Q: What is the starting design, and how does it sit on its target, a DUF7660 domain-containing protein from Nonomuraea glycinis?

Target: MDLVTDTERIVTREDLANFVAALAAAADSPEVDEWENNNLPRFLDGLSGWLYGMRGYFVNQGLNEPEQPSWKLVGEMLAAATLYE

Starting antibody Fv: VH: EVQLQESGPSLVKPSQTLSLTCSVTGDSISKRLWSWIRKFPGNKLEYMGYIFPFGYTDYHPSLKSRISITRDTSKNQYYLQLNSVTTEDTATYYCASSFKGVWGAGTTVTVSS VL: DIVLTQSPATLSVTPGDSVSLSCRASQSVFDRFHWYQQKSHESPRLLIKYISTLESGIPSRFSGSGSGTDFTLSINSVETEDFGMYFCQQRRLGLFTFGGGTKLEIK

Predicted complex (target, then binder):
Amino acid sequence: MDLVTDTERIVTREDLANFVAALAAAADSPEVDEWENNNLPRFLDGLSGWLYGMRGYFVNQGLNEPEQPSWKLVGEMLAAATLYE
Amino acid sequence: EVQLQESGPSLVKPSQTLSLTCSVTGDSISKRLWSWIRKFPGNKLEYMGYIFPFGYTDYHPSLKSRISITRDTSKNQYYLQLNSVTTEDTATYYCASSFKGVWGAGTTVTVSS
Amino acid sequence: DIVLTQSPATLSVTPGDSVSLSCRASQSVFDRFHWYQQKSHESPRLLIKYISTLESGIPSRFSGSGSGTDFTLSINSVETEDFGMYFCQQRRLGLFTFGGGTKLEIK
Repeated sequence: MDLVTDTERIVTREDLANFVAALAAAADSPEVDEWENNNLPRFLDGLSGWLYGMRGYFVNQGLNEPEQPSWKLVGEMLAAATLYE
Repeated sequence: EVQLQESGPSLVKPSQTLSLTCSVTGDSISKRLWSWIRKFPGNKLEYMGYIFPFGYTDYHPSLKSRISITRDTSKNQYYLQLNSVTTEDTATYYCASSFKGVWGAGTTVTVSS
Repeated sequence: DIVLTQSPATLSVTPGDSVSLSCRASQSVFDRFHWYQQKSHESPRLLIKYISTLESGIPSRFSGSGSGTDFTLSINSVETEDFGMYFCQQRRLGLFTFGGGTKLEIK
């Protein structure tokens, strides 16, 4: 799966659910070897790190951090957690 | 097989901008975290910064005011700009992928009048 | 910043000796701790990732151990090709740092 392209398509809660299902399938396949964070502890550590630094992601784009995450933003942080260190 | 190659000037004058290119083959630069690292005379390594999928960048705090890392996914290249260089920026510059620990051969940049 | 302190700065040994190189982090780095080797006129080479996982193609005489803030690279029976610089690296929370290095040299 292409994590960047696939998160671009997320609009609804159902879109997010479909994305997370695809992520789960990737985790249960050889594709998981392309993830830096390819076990549950490292994935959660990566997700935590991304959330702490996520303000920087919005600042890079000249944006304010939203008060509430969109379904797309939730998908993006899960995608980032596969790779963020 | 992933390969990285640095290119750019070997000599830059003080106060100018250092611009380097990393050309990547064997992997897509949109998929990974891609880094710039430099080695000073005396074998000290400094991690300068990286570009992440989604275009996110983060930089060493001492460099934040004068560094920029960008990419061109159509050319599979990413770039370093370091503004207002001094002789203290003389180093060997590497591009690197944290995934699989692959580094370019390095390019030595001297900052001198 | 997470500071990595390597010791000793220089280690002089005879081929066949077994050695340990130390790296201490100023705070916990989870498991995001790695070892690199750099020989003269070469780029750094990843030896060990995530504390103890040997990179493909690296001889089994290399091993890594540790946790939290204290980490060790061990070389069982040093060979002549092992002389050079060794760097530890941490890659946690978006700001990655290297240790100052240990030079492994022939006695």

A: The structures and binding effects described here are computed predictions, not measurements. HC and LC mark the antibody's heavy and light chains, each numbered sequentially; unlabelled residues belong to the target.

HC Phe52, HC Phe54 and HC Tyr56 cover a largely hydrophobic helical surface that includes Val4, Trp50, Tyr57 and Leu83. The rest of the site is more polar: antibody arginines pair with Glu34, Glu36, Asp45 and Glu85, while LC Asp31 pairs with Arg42.

Q: What does HC p.Phe99His do in CDR-H3?

A: Predicted affinity is about the same. Histidine rests against Glu34 as phenylalanine does, adding hydrogen bonds to that residue's backbone and to Glu36. These may only repay the cost of taking a polar ring out of water. The starting design stays.

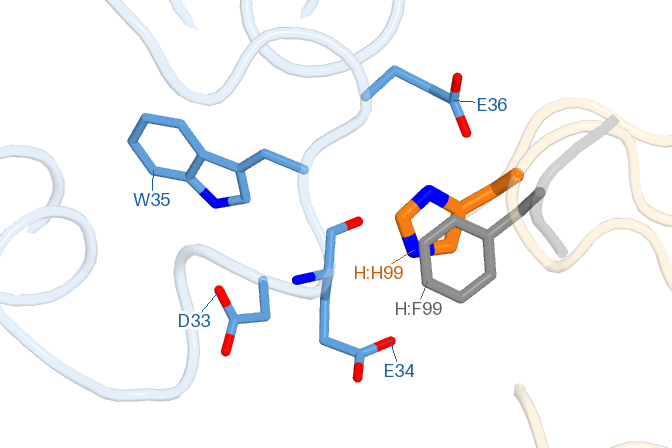
HC p.Phe99His beside Glu34 and Glu36, with the old side chain gray, the new one orange and target residues blue. These views use one predicted model apiece and draw its polar contacts as dashes; only those that persist from model to model count as bonds in the text.

Q: And LC p.Arg32Lys, in CDR-L1?

A: Predicted binding is weaker, so the mutation is dropped. Lysine keeps the Asn37 hydrogen bond and Asp45 salt bridge but loses arginine's contacts with Arg42 and Glu85. Charge alone seems insufficient, since the broad guanidinium group can engage more partners.

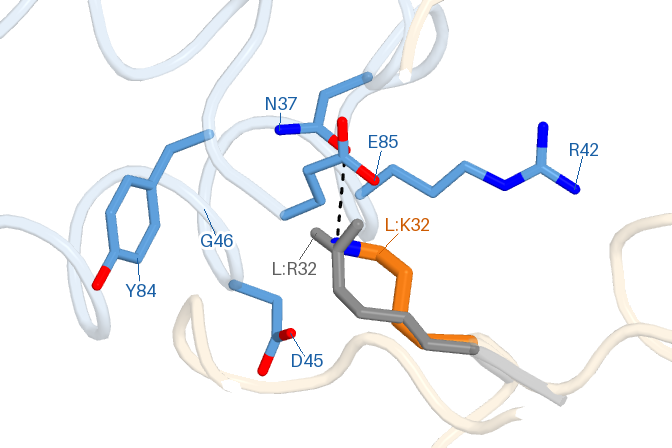
LC p.Arg32Lys among Asn37, Arg42, Asp45 and Glu85.

Q: What about LC p.Phe33Leu with LC p.Leu93Tyr?

A: Predicted affinity is higher, making this the best design so far. In CDR-L3, LC Tyr93 keeps leucine's Gly49 contact and backbone bond to Glu85, while reaching Tyr52 and hydrogen bonding to Ser48. Neither residue at LC 33, in CDR-L1, touches the target consistently, but an indirect effect is possible, so the credit belongs to the pair.

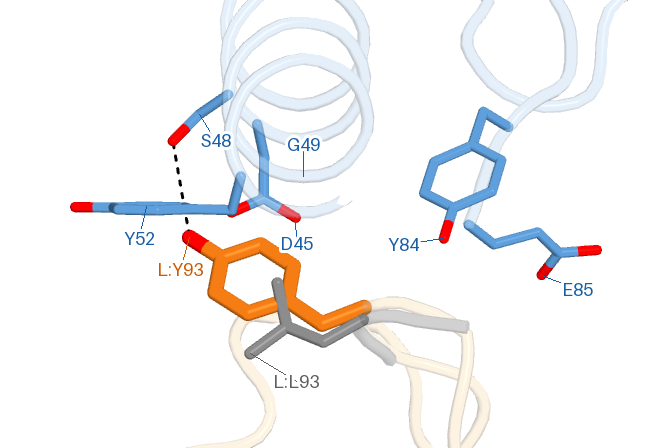
LC p.Leu93Tyr near Ser48, Gly49 and Tyr52.

Q: On that background, how do HC p.Leu33Phe and HC p.Pro53Ile fare?

A: Together they are predicted to be helpful, and both carry forward. The old residues only graze the target. Now HC Phe33 in CDR-H1 lies against Tyr84 and Glu85, and HC Ile53 in CDR-H2 meets Leu3, Val4 and Ala80, plausibly filling spare room. Elsewhere, the LC Gly94 backbone gains a bond to Tyr84, while LC Tyr93 loses its bond to Ser48.

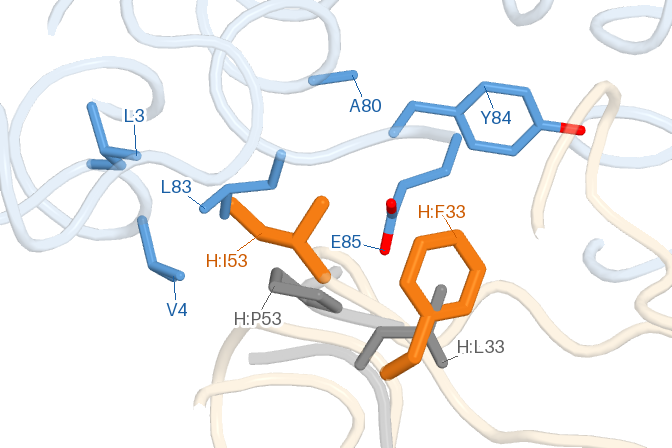
HC p.Leu33Phe and HC p.Pro53Ile with Leu3, Val4, Ala80, Tyr84 and Glu85.

Q: What follows from LC p.Asp31Tyr plus LC p.Tyr93Gly?

A: Predicted binding is much weaker, and neither is kept. In CDR-L1, LC Tyr31 trades the Arg42 salt bridge for packing and a bond to that residue's backbone. LC Gly93 loses the Gly49 contact, and its backbone bonds to Tyr84 instead of Glu85. Lost charge pairing and a looser loop could both contribute.

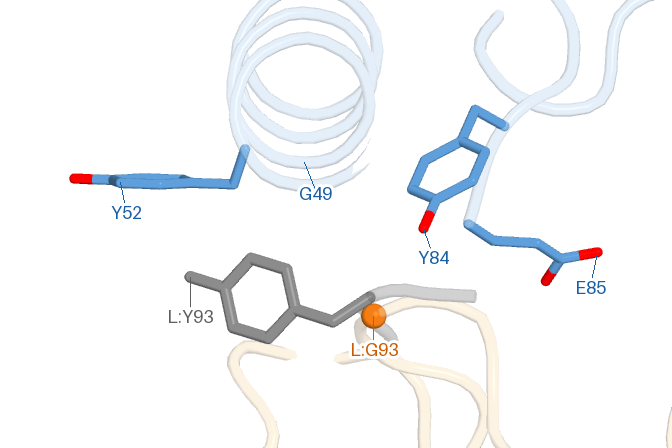
LC p.Tyr93Gly near Gly49, Tyr84 and Glu85.

Q: How does LC p.Phe96His, in CDR-L3, compare?

A: Predicted binding is stronger, and this variant becomes the best design so far. Histidine preserves the ring contact with Glu85 and adds a hydrogen bond to its backbone. HC Ser98 also bonds to Glu85, although LC Arg32 and LC Arg91 lose their salt bridges to it. A ring that donates a hydrogen bond appears to suit this acidic end of the target.

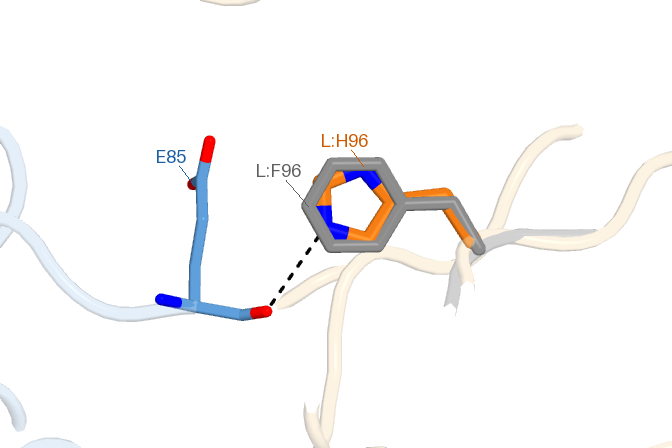
LC p.Phe96His beside Glu85.

Q: What happens with HC p.Phe33Arg?

A: It is predicted to be harmless, but brings no clear gain and is not adopted. Arginine exchanges packing against Tyr84 and Glu85 for a hydrogen bond to the Glu85 backbone. HC Tyr50 gains a bond to Tyr84 as HC Ser98 loses its bond to Glu85, so the changes may cancel.

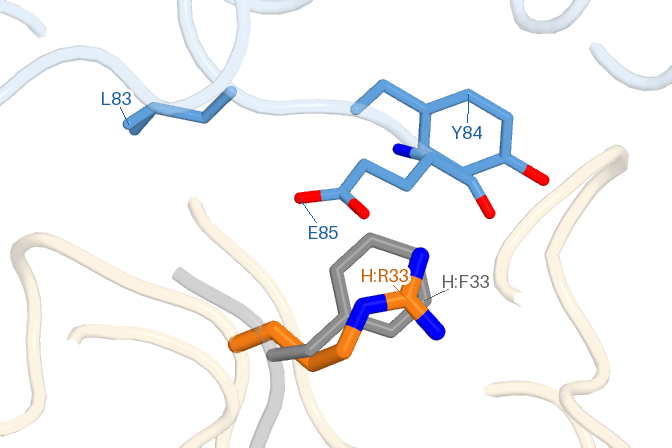
HC p.Phe33Arg with Leu83, Tyr84 and Glu85.

Q: And HC p.Thr57Tyr together with LC p.Gly94Lys?

A: Predicted affinity is lower, so both are set aside. In CDR-H2, HC Tyr57 keeps the backbone bond to Asn60 but replaces threonine's side-chain bond with packing. In CDR-L3, LC Lys94 loses glycine's backbone bonds to Tyr84 and Glu85. Glycine may allow a loop shape that lysine disfavors, though either mutation could be responsible.

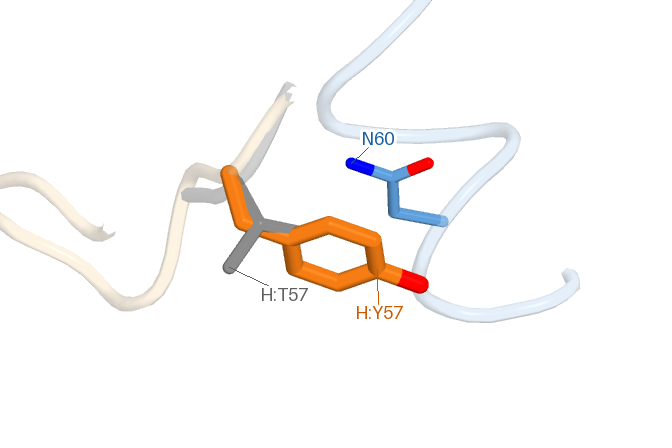
HC p.Thr57Tyr beside Asn60.

Q: What about HC p.Phe99Tyr with LC p.Arg91His?

A: The pair is predicted to be very harmful and is dropped. HC Phe99 rests on Glu34 and Glu36, whereas tyrosine merely brushes Asp33 and Glu36. LC His91 in CDR-L3 still touches Glu85, but LC His96 no longer packs there. Poorer ring placement and less positive charge near this acidic patch are both plausible causes.

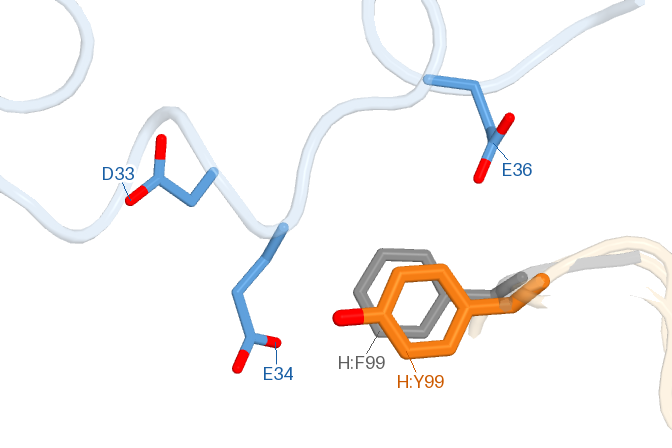
HC p.Phe99Tyr near Asp33, Glu34 and Glu36.

Q: How does the variant with HC p.Phe54Val and LC p.Tyr93Asn do?

A: Its predicted binding is weaker, leaving the best design so far unchanged. In CDR-H2, valine keeps Tyr57 and picks up Val4, but loses phenylalanine's reach to Thr7 and Glu76. LC Asn93 only skims Gly49, where tyrosine sits closely. Both smaller side chains probably cover the helices less well.

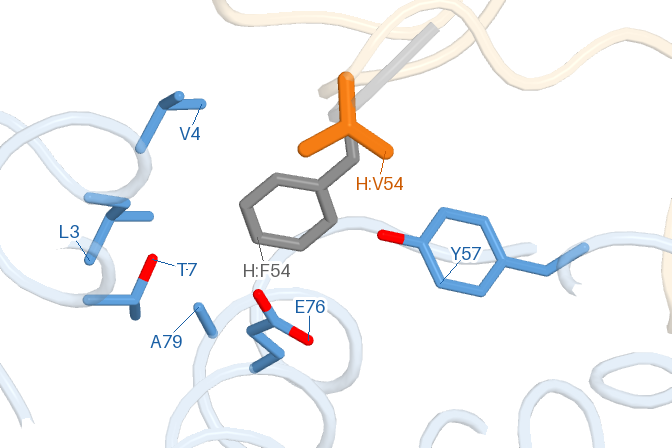
HC p.Phe54Val among Val4, Thr7, Tyr57 and Glu76.

Q: What do HC p.Tyr56Arg and LC p.Tyr93Arg do?

A: They lower predicted affinity and are not retained. HC Arg56 in CDR-H2 still lies along Trp50 and Tyr57 and adds a bond to Tyr84, but gives up Gly56 and Asn60. LC Arg93 touches Tyr52 instead of Gly49. Although the target is acidic overall, this stretch is uncharged and may prefer aromatic rings.

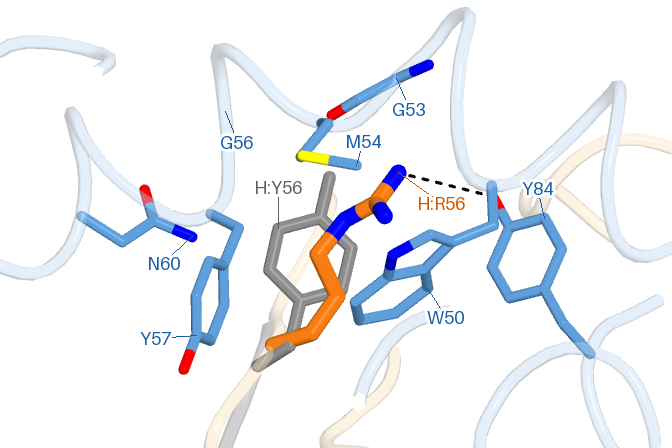
HC p.Tyr56Arg with Trp50, Gly53, Tyr57, Asn60 and Tyr84.

Q: And HC p.Phe33Asn combined with HC p.Ser98Arg?

A: Predicted affinity is far lower, so neither carries forward. HC Arg98 in CDR-H3 replaces serine's hydrogen bond to Glu85 with a salt bridge, while HC Asn33 loses the ring's packing against Tyr84 and Glu85. That packing also disappears harmlessly with HC p.Phe33Arg, so crowding by HC Arg98 may matter, though the pair cannot establish it.

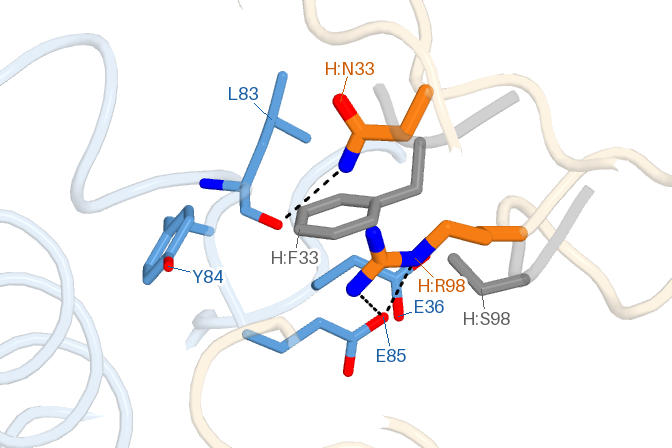
HC p.Phe33Asn and HC p.Ser98Arg near Leu83, Tyr84 and Glu85.

Q: What comes of HC p.Phe99Leu with LC p.Phe30Ile?

A: Much weaker predicted binding rules this variant out. HC Leu99 keeps Glu36 but shifts from Glu34 to Glu85. In CDR-L1, LC Phe30 spans Pro41, Arg42 and Asp45, while isoleucine reaches only Asp45. Flat rings may cover these surfaces better than branched side chains.

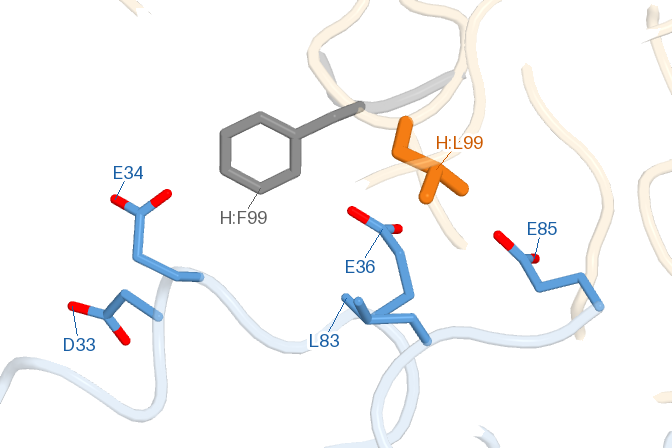
HC p.Phe99Leu among Glu34, Glu36 and Glu85.

Q: How about LC p.Tyr93Trp alone?

A: Predicted affinity is essentially unchanged, and tyrosine stays. Beyond Gly49, tryptophan touches Asp45, Ser48, Tyr52 and Tyr84 and hydrogen bonds to Asp45, while HC Arg32 loses its Glu34 salt bridge. The contacts do not clearly explain why the wider footprint brings no gain.

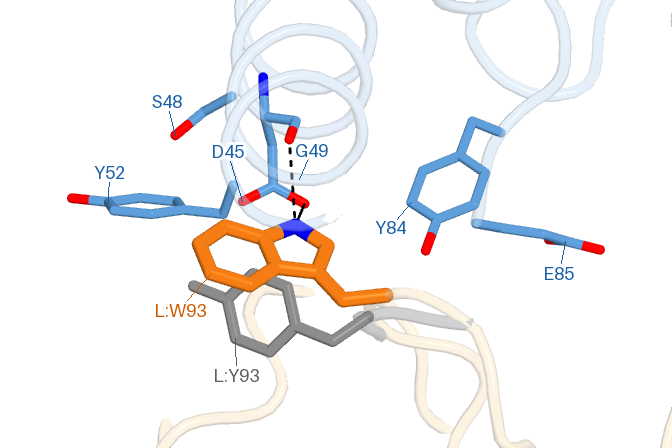
LC p.Tyr93Trp with Asp45, Ser48, Gly49, Tyr52 and Tyr84.

Q: And HC p.Phe33Val with LC p.Phe30Leu?

A: This combination is predicted to be harmful and is not kept. HC Val33 falls out of steady contact, losing Tyr84 and Glu85. LC Leu30, like isoleucine, retains Asp45 but loses Pro41 and Arg42. That repetition suggests the ring at LC 30 matters, although no variant changes it alone.

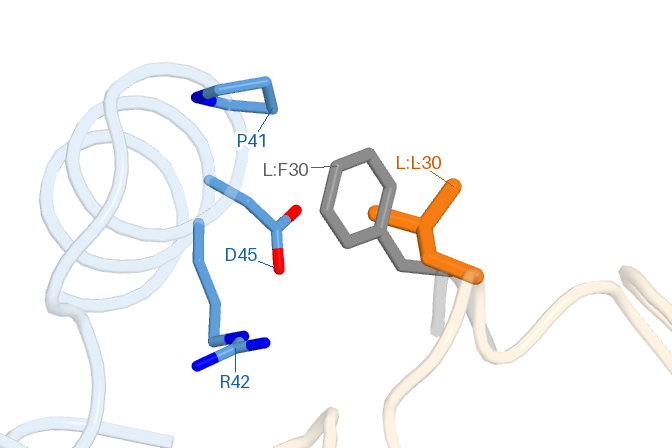
LC p.Phe30Leu beside Pro41, Arg42 and Asp45.

Q: Which design is best overall?

A: It combines HC p.Leu33Phe, HC p.Pro53Ile, LC p.Phe33Leu, LC p.Leu93Tyr and LC p.Phe96His. Its predicted binding is much stronger than the starting design's, and its interface is modelled with confidence.

Its sequence: VH: EVQLQESGPSLVKPSQTLSLTCSVTGDSISKRFWSWIRKFPGNKLEYMGYIFIFGYTDYHPSLKSRISITRDTSKNQYYLQLNSVTTEDTATYYCASSFKGVWGAGTTVTVSS VL: DIVLTQSPATLSVTPGDSVSLSCRASQSVFDRLHWYQQKSHESPRLLIKYISTLESGIPSRFSGSGSGTDFTLSINSVETEDFGMYFCQQRRYGLHTFGGGTKLEIK

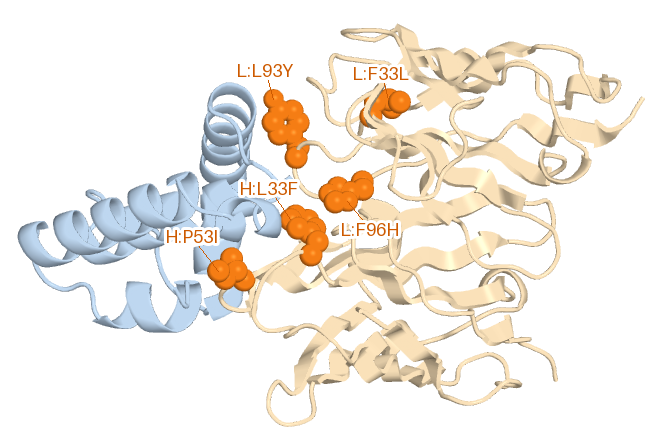
The whole final complex, with the target pale blue, the antibody pale orange and side chains that differ from the start as orange spheres.

Q: What does this target want from a binder?

A: The predictions favor broad hydrophobic cover of the helices by HC Phe52, HC Ile53, HC Phe54 and HC Tyr56, with tyrosine or tryptophan at LC 93. Around Tyr84 and Glu85, they favor hydrogen bonds from LC His96, HC Ser98 and the LC Gly94 backbone, alongside LC Arg91 and a large residue, phenylalanine or arginine, at HC 33. On the charged surface from Glu34 to Asp45, they favor LC Arg32, LC Asp31 and LC Phe30, with phenylalanine or histidine at HC 99.

They argue against shrinking the contacting rings, enlarging HC Ser98 or LC Gly94, replacing LC Arg32 with lysine, or adding positive charge simply because the target is acidic. Much of this rests on paired mutations, so the clearest individual preferences are arginine at LC 32 and histidine at LC 96.